A phenylalanine in a loop, with several glutamates nearby, is the most distinctive residue of this site on a tetrapod RGS domain-containing protein. The binder is a helical minibinder of 76 residues. Nothing here is measured: the structures and the effects on binding are all computational predictions.

Target sequence: MFKHKRTDGTQKSHKYGFMVKLNRNSLVLQKSGSHEDVSYDKAQSLTLGISASPEEVACWGESFEKLLSSKAGLQAFTRFLKTEFSEENIEFWLACEDYKKCSTPEELSSKAKTIFETFIRREAPKEVNLDFNTKQATSKNILQPELFSFDSAQATIYRLMEKDSYPRFLKSNICSELAMGRHSGRPALRRRSRSFTYSDFQDVKSNHAVWL

Starting binder: MKEELIKVAYYLLEIAIKADNKEMIKMAKALIKQIENSEDNEDDQHRYKFVIFKFARKLGISSEEVEEKFEEFKNQ

In silico complex, binder last:
């Protein structure tokens, strides 16, 4: 339906277009201090298996929509949210995206019940932080589920992530490490470091080297 | 509020230790470190308070007990 195509992103990206400068500054690696050593090891672990060029990472800073539209961006952001104990926010958002792909009333009803019981109801196992009015409206909407039943709740959680988590993600060591390109996929430095003393590669896994 | 968050997070750590739950112990320590390094502003305080309630739920601690601990540590 035409409504599904117009609900997304333009209002949100418009609102945050003015933050693009800050996001670009955040994506430029600004290295300093001893925190880098401990954060570097954690960031290397959290970037494992994420393939993104520095150019792709720079695009993530342009808008939250571009971050979530990128497979690598979504991977990185989800891992970042896990470090902040808030990954249910992105899981809920994705579940709502999947919900809007339903094609039968039976699918709608089944998935709506699952989403509500997992993310919305009081004391849900992955309860997302919604205001009372949004939660109440969503509870009423699922009594007769429609494709738009979660749109308000989804938009609320999207704005929460965009306003709060997203700026911190762009400043995170995960994002900084990916922007450098040192671990995007199979780094060439690891291949070269595996010359004759592959123990150097193992030392990078520990904390003997800050950079490859 | 940051001090109260830290005290409640340590309470949750103690419960995780008594339960010998190594994963929850590791997560509780990580949570404490994050709160200690956070800015003392209302947005961070509200976020960590919500995280604490979710963490307590995983330990089987009711929301009422968590609220009682917040009140208890507020007066210290």
């Amino acid at each position: 339906m035409f409504k599904h195509k117009r609900t997304d992103g333009t209002q949100k990206s418009h609102k945050y277009g003015f933050m693009v400068k800050l996001n670009r500054n955040s994506l430029v690696l600004q290295k300093s201090g001893s925190h880098e050593d401990v954060s570097y090891d954690k960031a290397q672990s959290l970037t494992l298996g994420i393939s993104a060029s520095p150019e792709e990472v720079a695009c993530w800073g342009e808008s939250f929509e571009k971050l979530l539209s990128s497979k690598a961006g979504l991977q990185a952001f989800t891992r970042f949210l896990k470090t902040e104990f808030s990954e249910e926010n992105i899981e809920f958002w994705l579940a709502c995206e999947d919900y809007k792909k339903c094609s039968t009333p039976e699918e709608l009803s089944s998935k709506a019940k699952t989403i509500f019981e997992t993310f919305i109801r009081r004391e849900a196992p992955k309860e997302v932080n919604l205001d009372f009015n949004t939660k109440q409206a969503t509870s009423k909407n699922i009594l007769q589920p429609e494709l738009f039943s979660f749109d308000s709740a989804q938009a609320t959680i999207y704005r929460l992530m965009e306003k709060d988590s997203y700026p911190r993600f762009l400043k995170s060591n995960i994002c900084s490490e990916l922007a450098m390109g040192r671990h995007s996929g199979r780094p060439a430095l690891r291949r070269r470091s595996r010359s004759f003393t592959y123990s150097d590669f193992q030392d990078v896994k520990s904390n003997h080297a800050v950079w490859l | 509020m940051k001090e109260e968050l830290i005290k409640v997070a340590y309470y949750l750590l103690e419960i995780a230790i008594k339960a010998d739950n190594k994963e929850m112990i590791k997560m509780a320590k990580a949570l404490i470190k994050q709160i200690e390094n956070s800015e003392d502003n209302e947005d961070d305080q509200h976020r960590y308070k919500f995280v604490i309630f979710k963490f307590a739920r995983k330990l089987g601690i009711s929301s009422e007990e968590v609220e009682e601990k917040f009140e208890e540590f507020k007066n210290q």

That phenylalanine is the target's F85, and the starting binder meets it with M27 and L31 from helix 2 and V51 from helix 3. Helix 3 also runs along the target's loop from R122 to N129. Each round alters the working design, the best one so far, and is compared with it. All changes are to binder residues.

## Round 1: K18E/Q34L

K18, in helix 1, has no lasting contact with the target, while Q34, in helix 2, hydrogen-bonds to the backbone of the target's T83. The pair is predicted to improve binding and enters the working design.

The binder takes a different pose, with E18 forming a salt bridge to the target's R6 and L34 packing against E84 and F85. Leucine plausibly extends the nonpolar cover around the phenyl ring, though either change could be responsible.

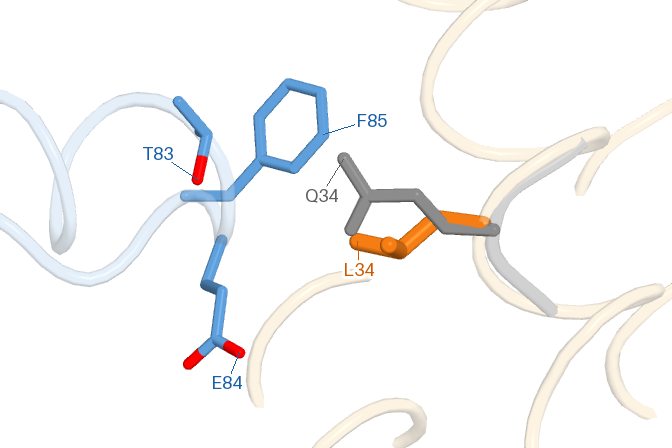
Q34L beside the target's T83, E84 and F85, with the old binder laid onto the new pose; the old side chain is gray, the new one orange and target residues blue. In every panel, a dashed line is a polar contact in that particular model; the discussion ignores those that don't recur across predictions.

## Round 2: K29Q/K54W

K29, in helix 2, makes no regular target contact. K54, in helix 3, hydrogen-bonds to the backbone of the target's F85 and forms a salt bridge with E88. The calculation strongly disfavors this variant, and it is dropped.

No reliable pose emerges, so the new contacts are unknown. Losing K54 is the likelier cause, since tryptophan is bulky and has no charge to pair with E88.

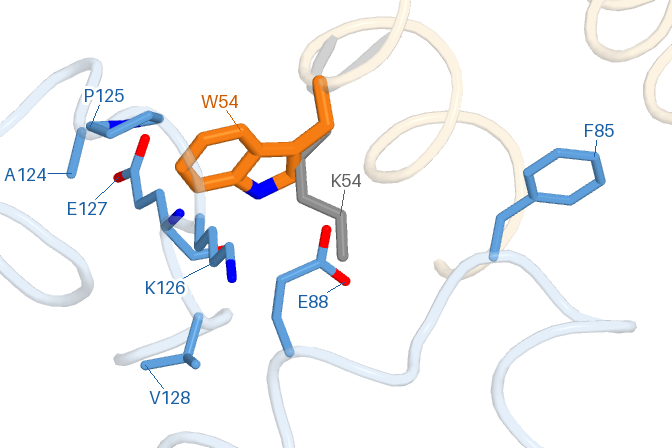
K54W near the target's F85, E88 and A124 to V128, with the variant laid onto the earlier design's pose.

## Round 3: R57K

R57, in helix 3, lies against the target's E123, hydrogen-bonds to the A124 backbone and forms a salt bridge with E127. Lysine underperforms in silico, so arginine stays.

The variant cannot be placed with confidence. Because the charge is preserved, the result suggests that arginine's reach and broad hydrogen-bonding head also matter.

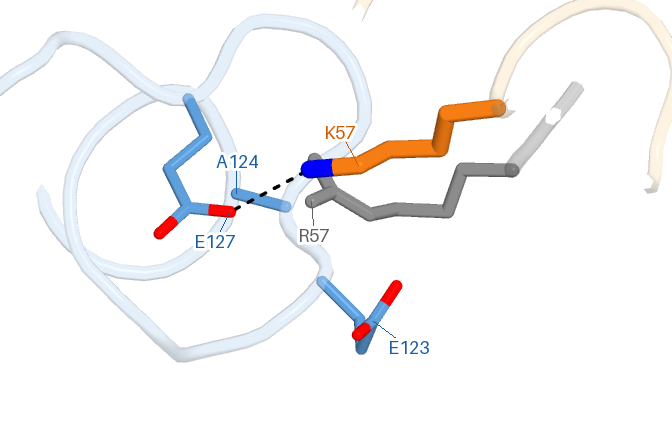
R57K with the target's E123, A124 and E127.

## Round 4: Y10E/V51I

Y10, in helix 1, rests on the target's S26, and V51, in helix 3, on F85. The modelled interaction gets stronger, and both changes are carried forward.

In the new pose, E10 has no persistent partner on the target and I51 still packs against F85. Isoleucine's extra carbon may fill the space beside the ring better, but its effect cannot be separated from that of Y10E.

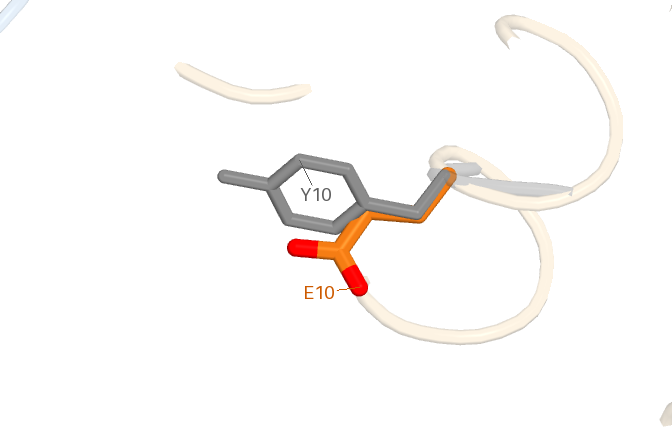
Y10E, with the old binder laid onto the new pose and no target residue close enough to draw.

## Round 5: E39Q/K54S

E39 sits in a binder loop with no regular target contact. K54 now pairs with the target's E88, lies against E127 and hydrogen-bonds to the E127 backbone. The variant is predicted to impair binding and is set aside.

The pose differs, Q39 remains unengaged and S54 only grazes E127. Serine is short and neutral, so the lost salt bridge and hydrogen bond probably account for the decline.

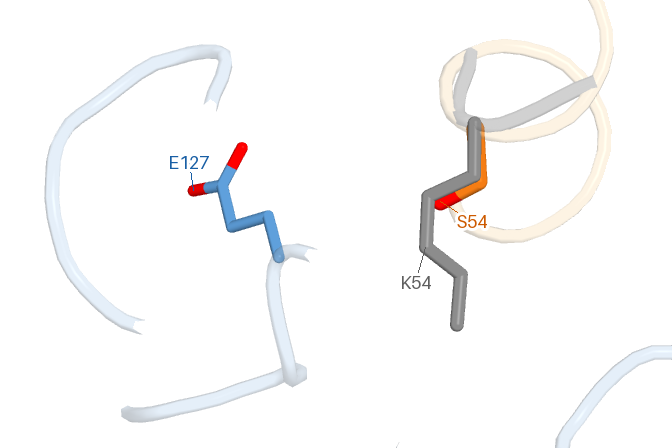
K54S and the target's E127, with the old binder laid onto the new pose.

## Round 6: A30S/E39K

A30, in helix 2, packs against the target's F85, while E39 has no steady partner. Predicted binding is essentially unchanged, and the working design stays as it is.

Although the pose differs, S30 still touches F85 and K39 makes no lasting contact. Position 30 appears to accept another small side chain, and position 39 a reversal of charge.

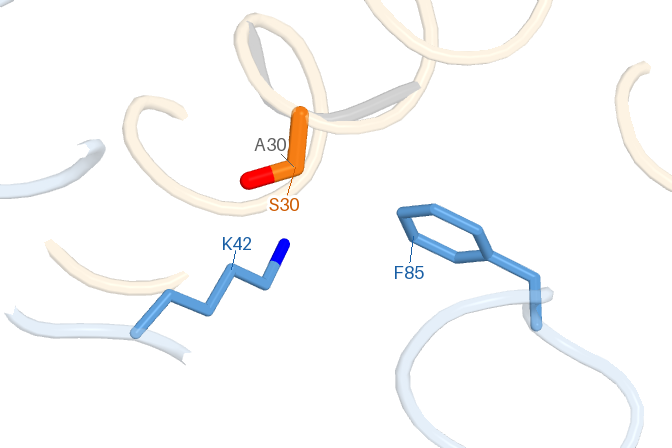
A30S with the target's K42 and F85, the old binder laid onto the new pose.

## Round 7: K33Y/E64R

Neither K33, in helix 2, nor E64, in helix 4, touches the target consistently. The pair is disfavored by the calculation and is not kept.

The binder sits differently, with Y33 against W211, near the target's C-terminus, and R64 still without a partner. These contacts do not explain the decline.

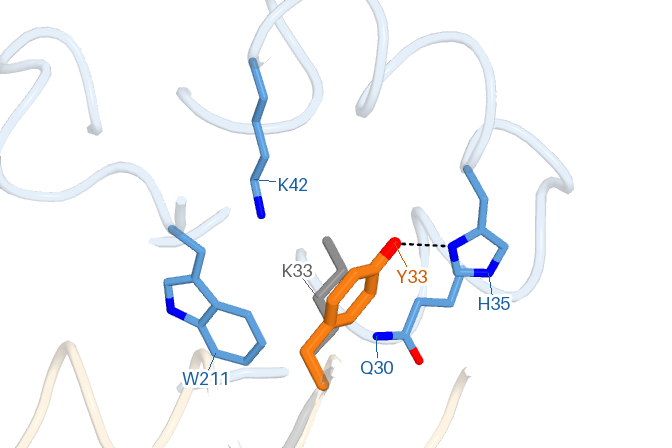
K33Y with the target's Q30, H35, K42 and W211, the old binder laid onto the new pose.

## Round 8: R57T

R57 still engages the target's E123, A124 and E127. With threonine, the modelled interaction gets much weaker, and the change is rejected.

In an altered pose, T57 just brushes E123, and both the salt bridge and the backbone hydrogen bond are gone. Alongside round 3, this suggests that the acidic loop needs a positive charge and is best served by arginine's shape.

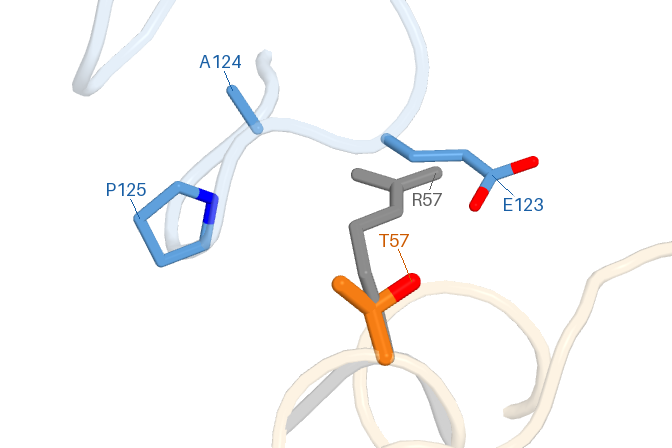
R57T with the target's E123, A124 and P125, the old binder laid onto the new pose.

## Round 9: F50H/K58M

Both positions are in helix 3. F50 lies across the target's E127, V128 and N129, whereas K58 has no stable contact. The variant underperforms badly in silico and is discarded.

H50 hydrogen-bonds to the E127 backbone and packs on E127 and N129, but no longer on V128. M58 stays unengaged. As the pose shifts, the binder's K54 trades its hydrogen bond to the E127 backbone for one to the F85 backbone. Lost nonpolar packing is a plausible cause, although K58M may contribute.

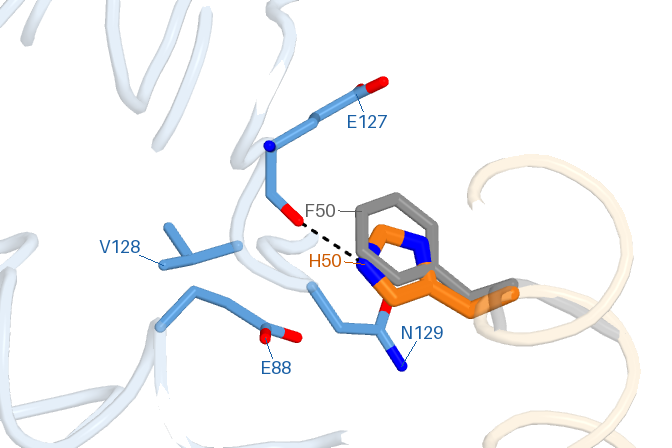
F50H with the target's E88, E127, V128 and N129, the old binder laid onto the new pose.

## Round 10: F50H

This time F50, with its packing on the target's E127 to N129, is replaced alone. Histidine is predicted to impair binding, and phenylalanine remains.

The pose changes, and H50 bonds to the E127 backbone and packs only on N129. The new hydrogen bond apparently does not repay the loss of a larger, nonpolar ring against V128. The steeper fall in round 9 hints that K58M carries its own cost.

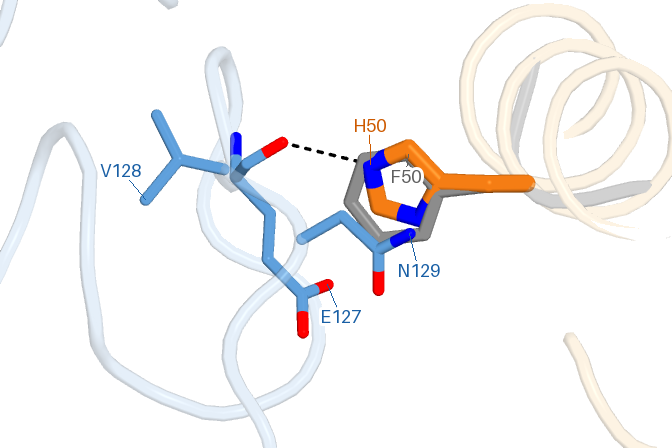
F50H with the target's E127, V128 and N129, the old binder laid onto the new pose.

## Round 11: K54R

K54 holds a salt bridge with the target's E88 and touches E127, hydrogen-bonding to its backbone. Arginine outperforms lysine in silico and joins the working design.

In a different pose, R54 keeps the salt bridge, packs against E88 and K126, and hydrogen-bonds to the backbones of both F85 and E127. Its guanidinium group seems able to link both target loops at once, where lysine bonds to one backbone or the other. A need for a long, positive hydrogen-bond donor also fits the tryptophan and serine results.

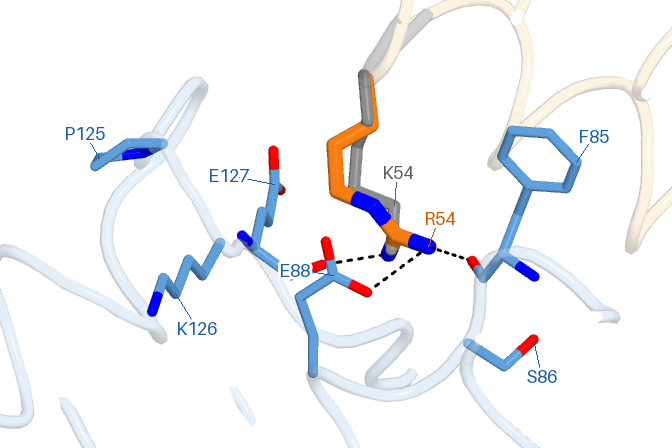
K54R with the target's F85, S86, E88, P125, K126 and E127, the old binder laid onto the new pose.

## Round 12: F50H with R54 present

F50 still covers the target's E127, V128 and N129, now one helical turn from R54. The calculation heavily disfavors histidine, and F50 is retained.

The pose changes, with H50 bonding to the E127 backbone and packing on E127 and N129. Every histidine variant loses the V128 contact, which supports the idea that this spot needs nonpolar surface.

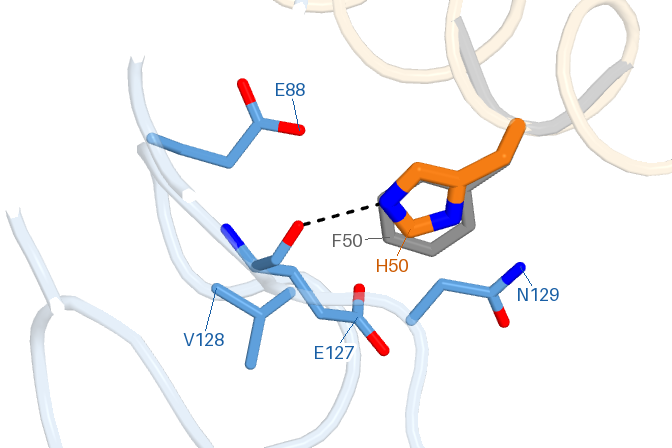
F50H with the target's E88, E127, V128 and N129, the old binder laid onto the new pose.

## Round 13: H46S

H46, in helix 3, hydrogen-bonds to the target's N129. Serine makes little difference to predicted binding and is not adopted.

The pose shifts and S46 has no lasting contact. The hydrogen bond seems dispensable, perhaps because water can satisfy these polar groups equally well.

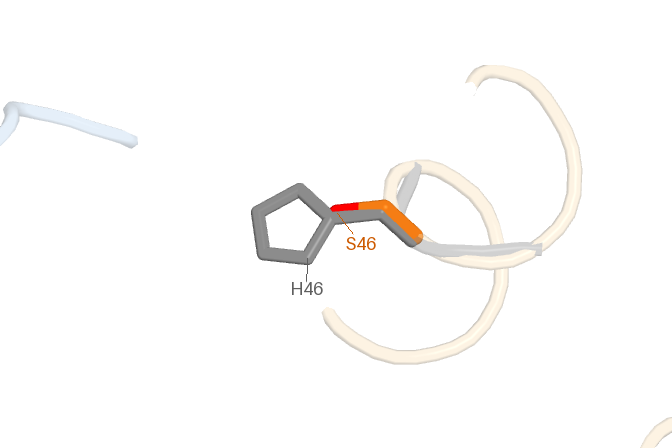
H46S, with the old binder laid onto the new pose and no target residue close enough to draw.

## Round 14: D43Y

D43, in helix 3, has no consistent target partner. The modelled interaction weakens sharply with tyrosine, so aspartate stays.

Y43 packs against the target's D164 and hydrogen-bonds to it, in a different pose. The added contacts leave the loss unexplained, though the bulky ring may push the binder out of a better position.

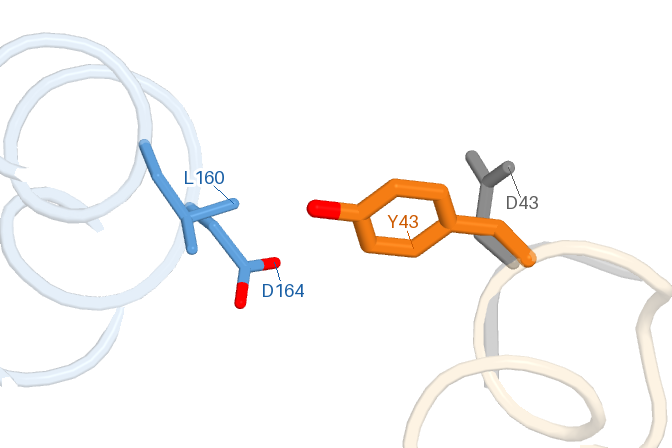
D43Y with the target's L160 and D164, the old binder laid onto the new pose.

## Round 15: K26N/L34S

In helix 2, K26 makes no steady contact, while L34 packs against the target's E84 and F85. The pair is predicted to impair binding severely and is dropped.

The binder sits differently, N26 is unengaged and S34 merely skims T83 and F85. Losing leucine's cover is the likely cause, consistent with round 1, although neither round isolates position 34.

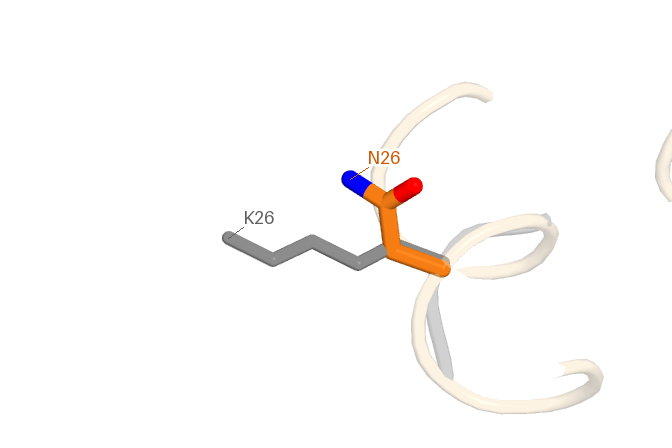
K26N, with the old binder laid onto the new pose and no target residue close enough to draw.

## Round 16: A30G/L31E

A30 and L31, neighbors in helix 2, both pack against the target's F85. This variant is strongly disfavored by the calculation and is not kept.

No trustworthy pose is found. Glycine removes packing and tends to loosen a helix, while glutamate puts a charge against a nonpolar ring on an already acidic surface. Either could do the damage.

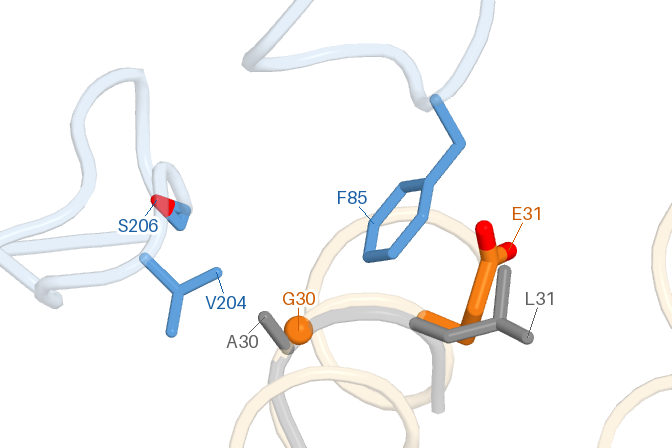
A30G/L31E with the target's F85, V204 and S206, the variant laid onto the earlier design's pose.

## What the target wants

The best design is the one from round 11, carrying Y10E/K18E/Q34L/V51I/K54R. It far outperforms the starting binder in silico, and its interface is predicted with confidence.

Final binder: MKEELIKVAEYLLEIAIEADNKEMIKMAKALIKLIENSEDNEDDQHRYKFIIFRFARKLGISSEEVEEKFEEFKNQ

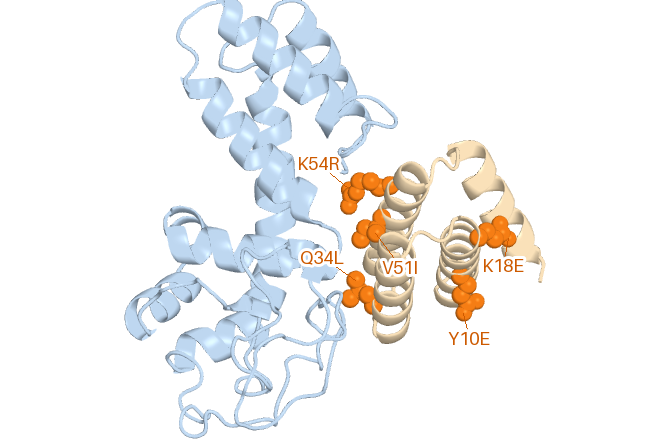
The whole final complex, with the target pale blue, the binder pale orange and side chains that differ from the start as orange spheres.

The predictions favor a nonpolar cradle for the target's F85, formed by the binder's M27, A30, L31, L34 and I51, with serine tolerated at position 30. They favor phenylalanine over histidine at position 50, across the target's E127 to N129. The clearest preferences are for arginine at 54, linking the target's E88 with the F85 and E127 backbones, and at 57, engaging E123, A124 and E127. Lysine underperforms in silico at both.

At the edges, the binder's R47 pairs with the target's D164 and its S63 hydrogen-bonds to E123, though neither is tested. Positions 39 and 46 appear permissive. The calculations argue against shortening or neutralizing either key arginine, placing tyrosine at 43 and, on the evidence of paired changes, putting glycine at 30, a charge at 31 or a small polar residue at 34.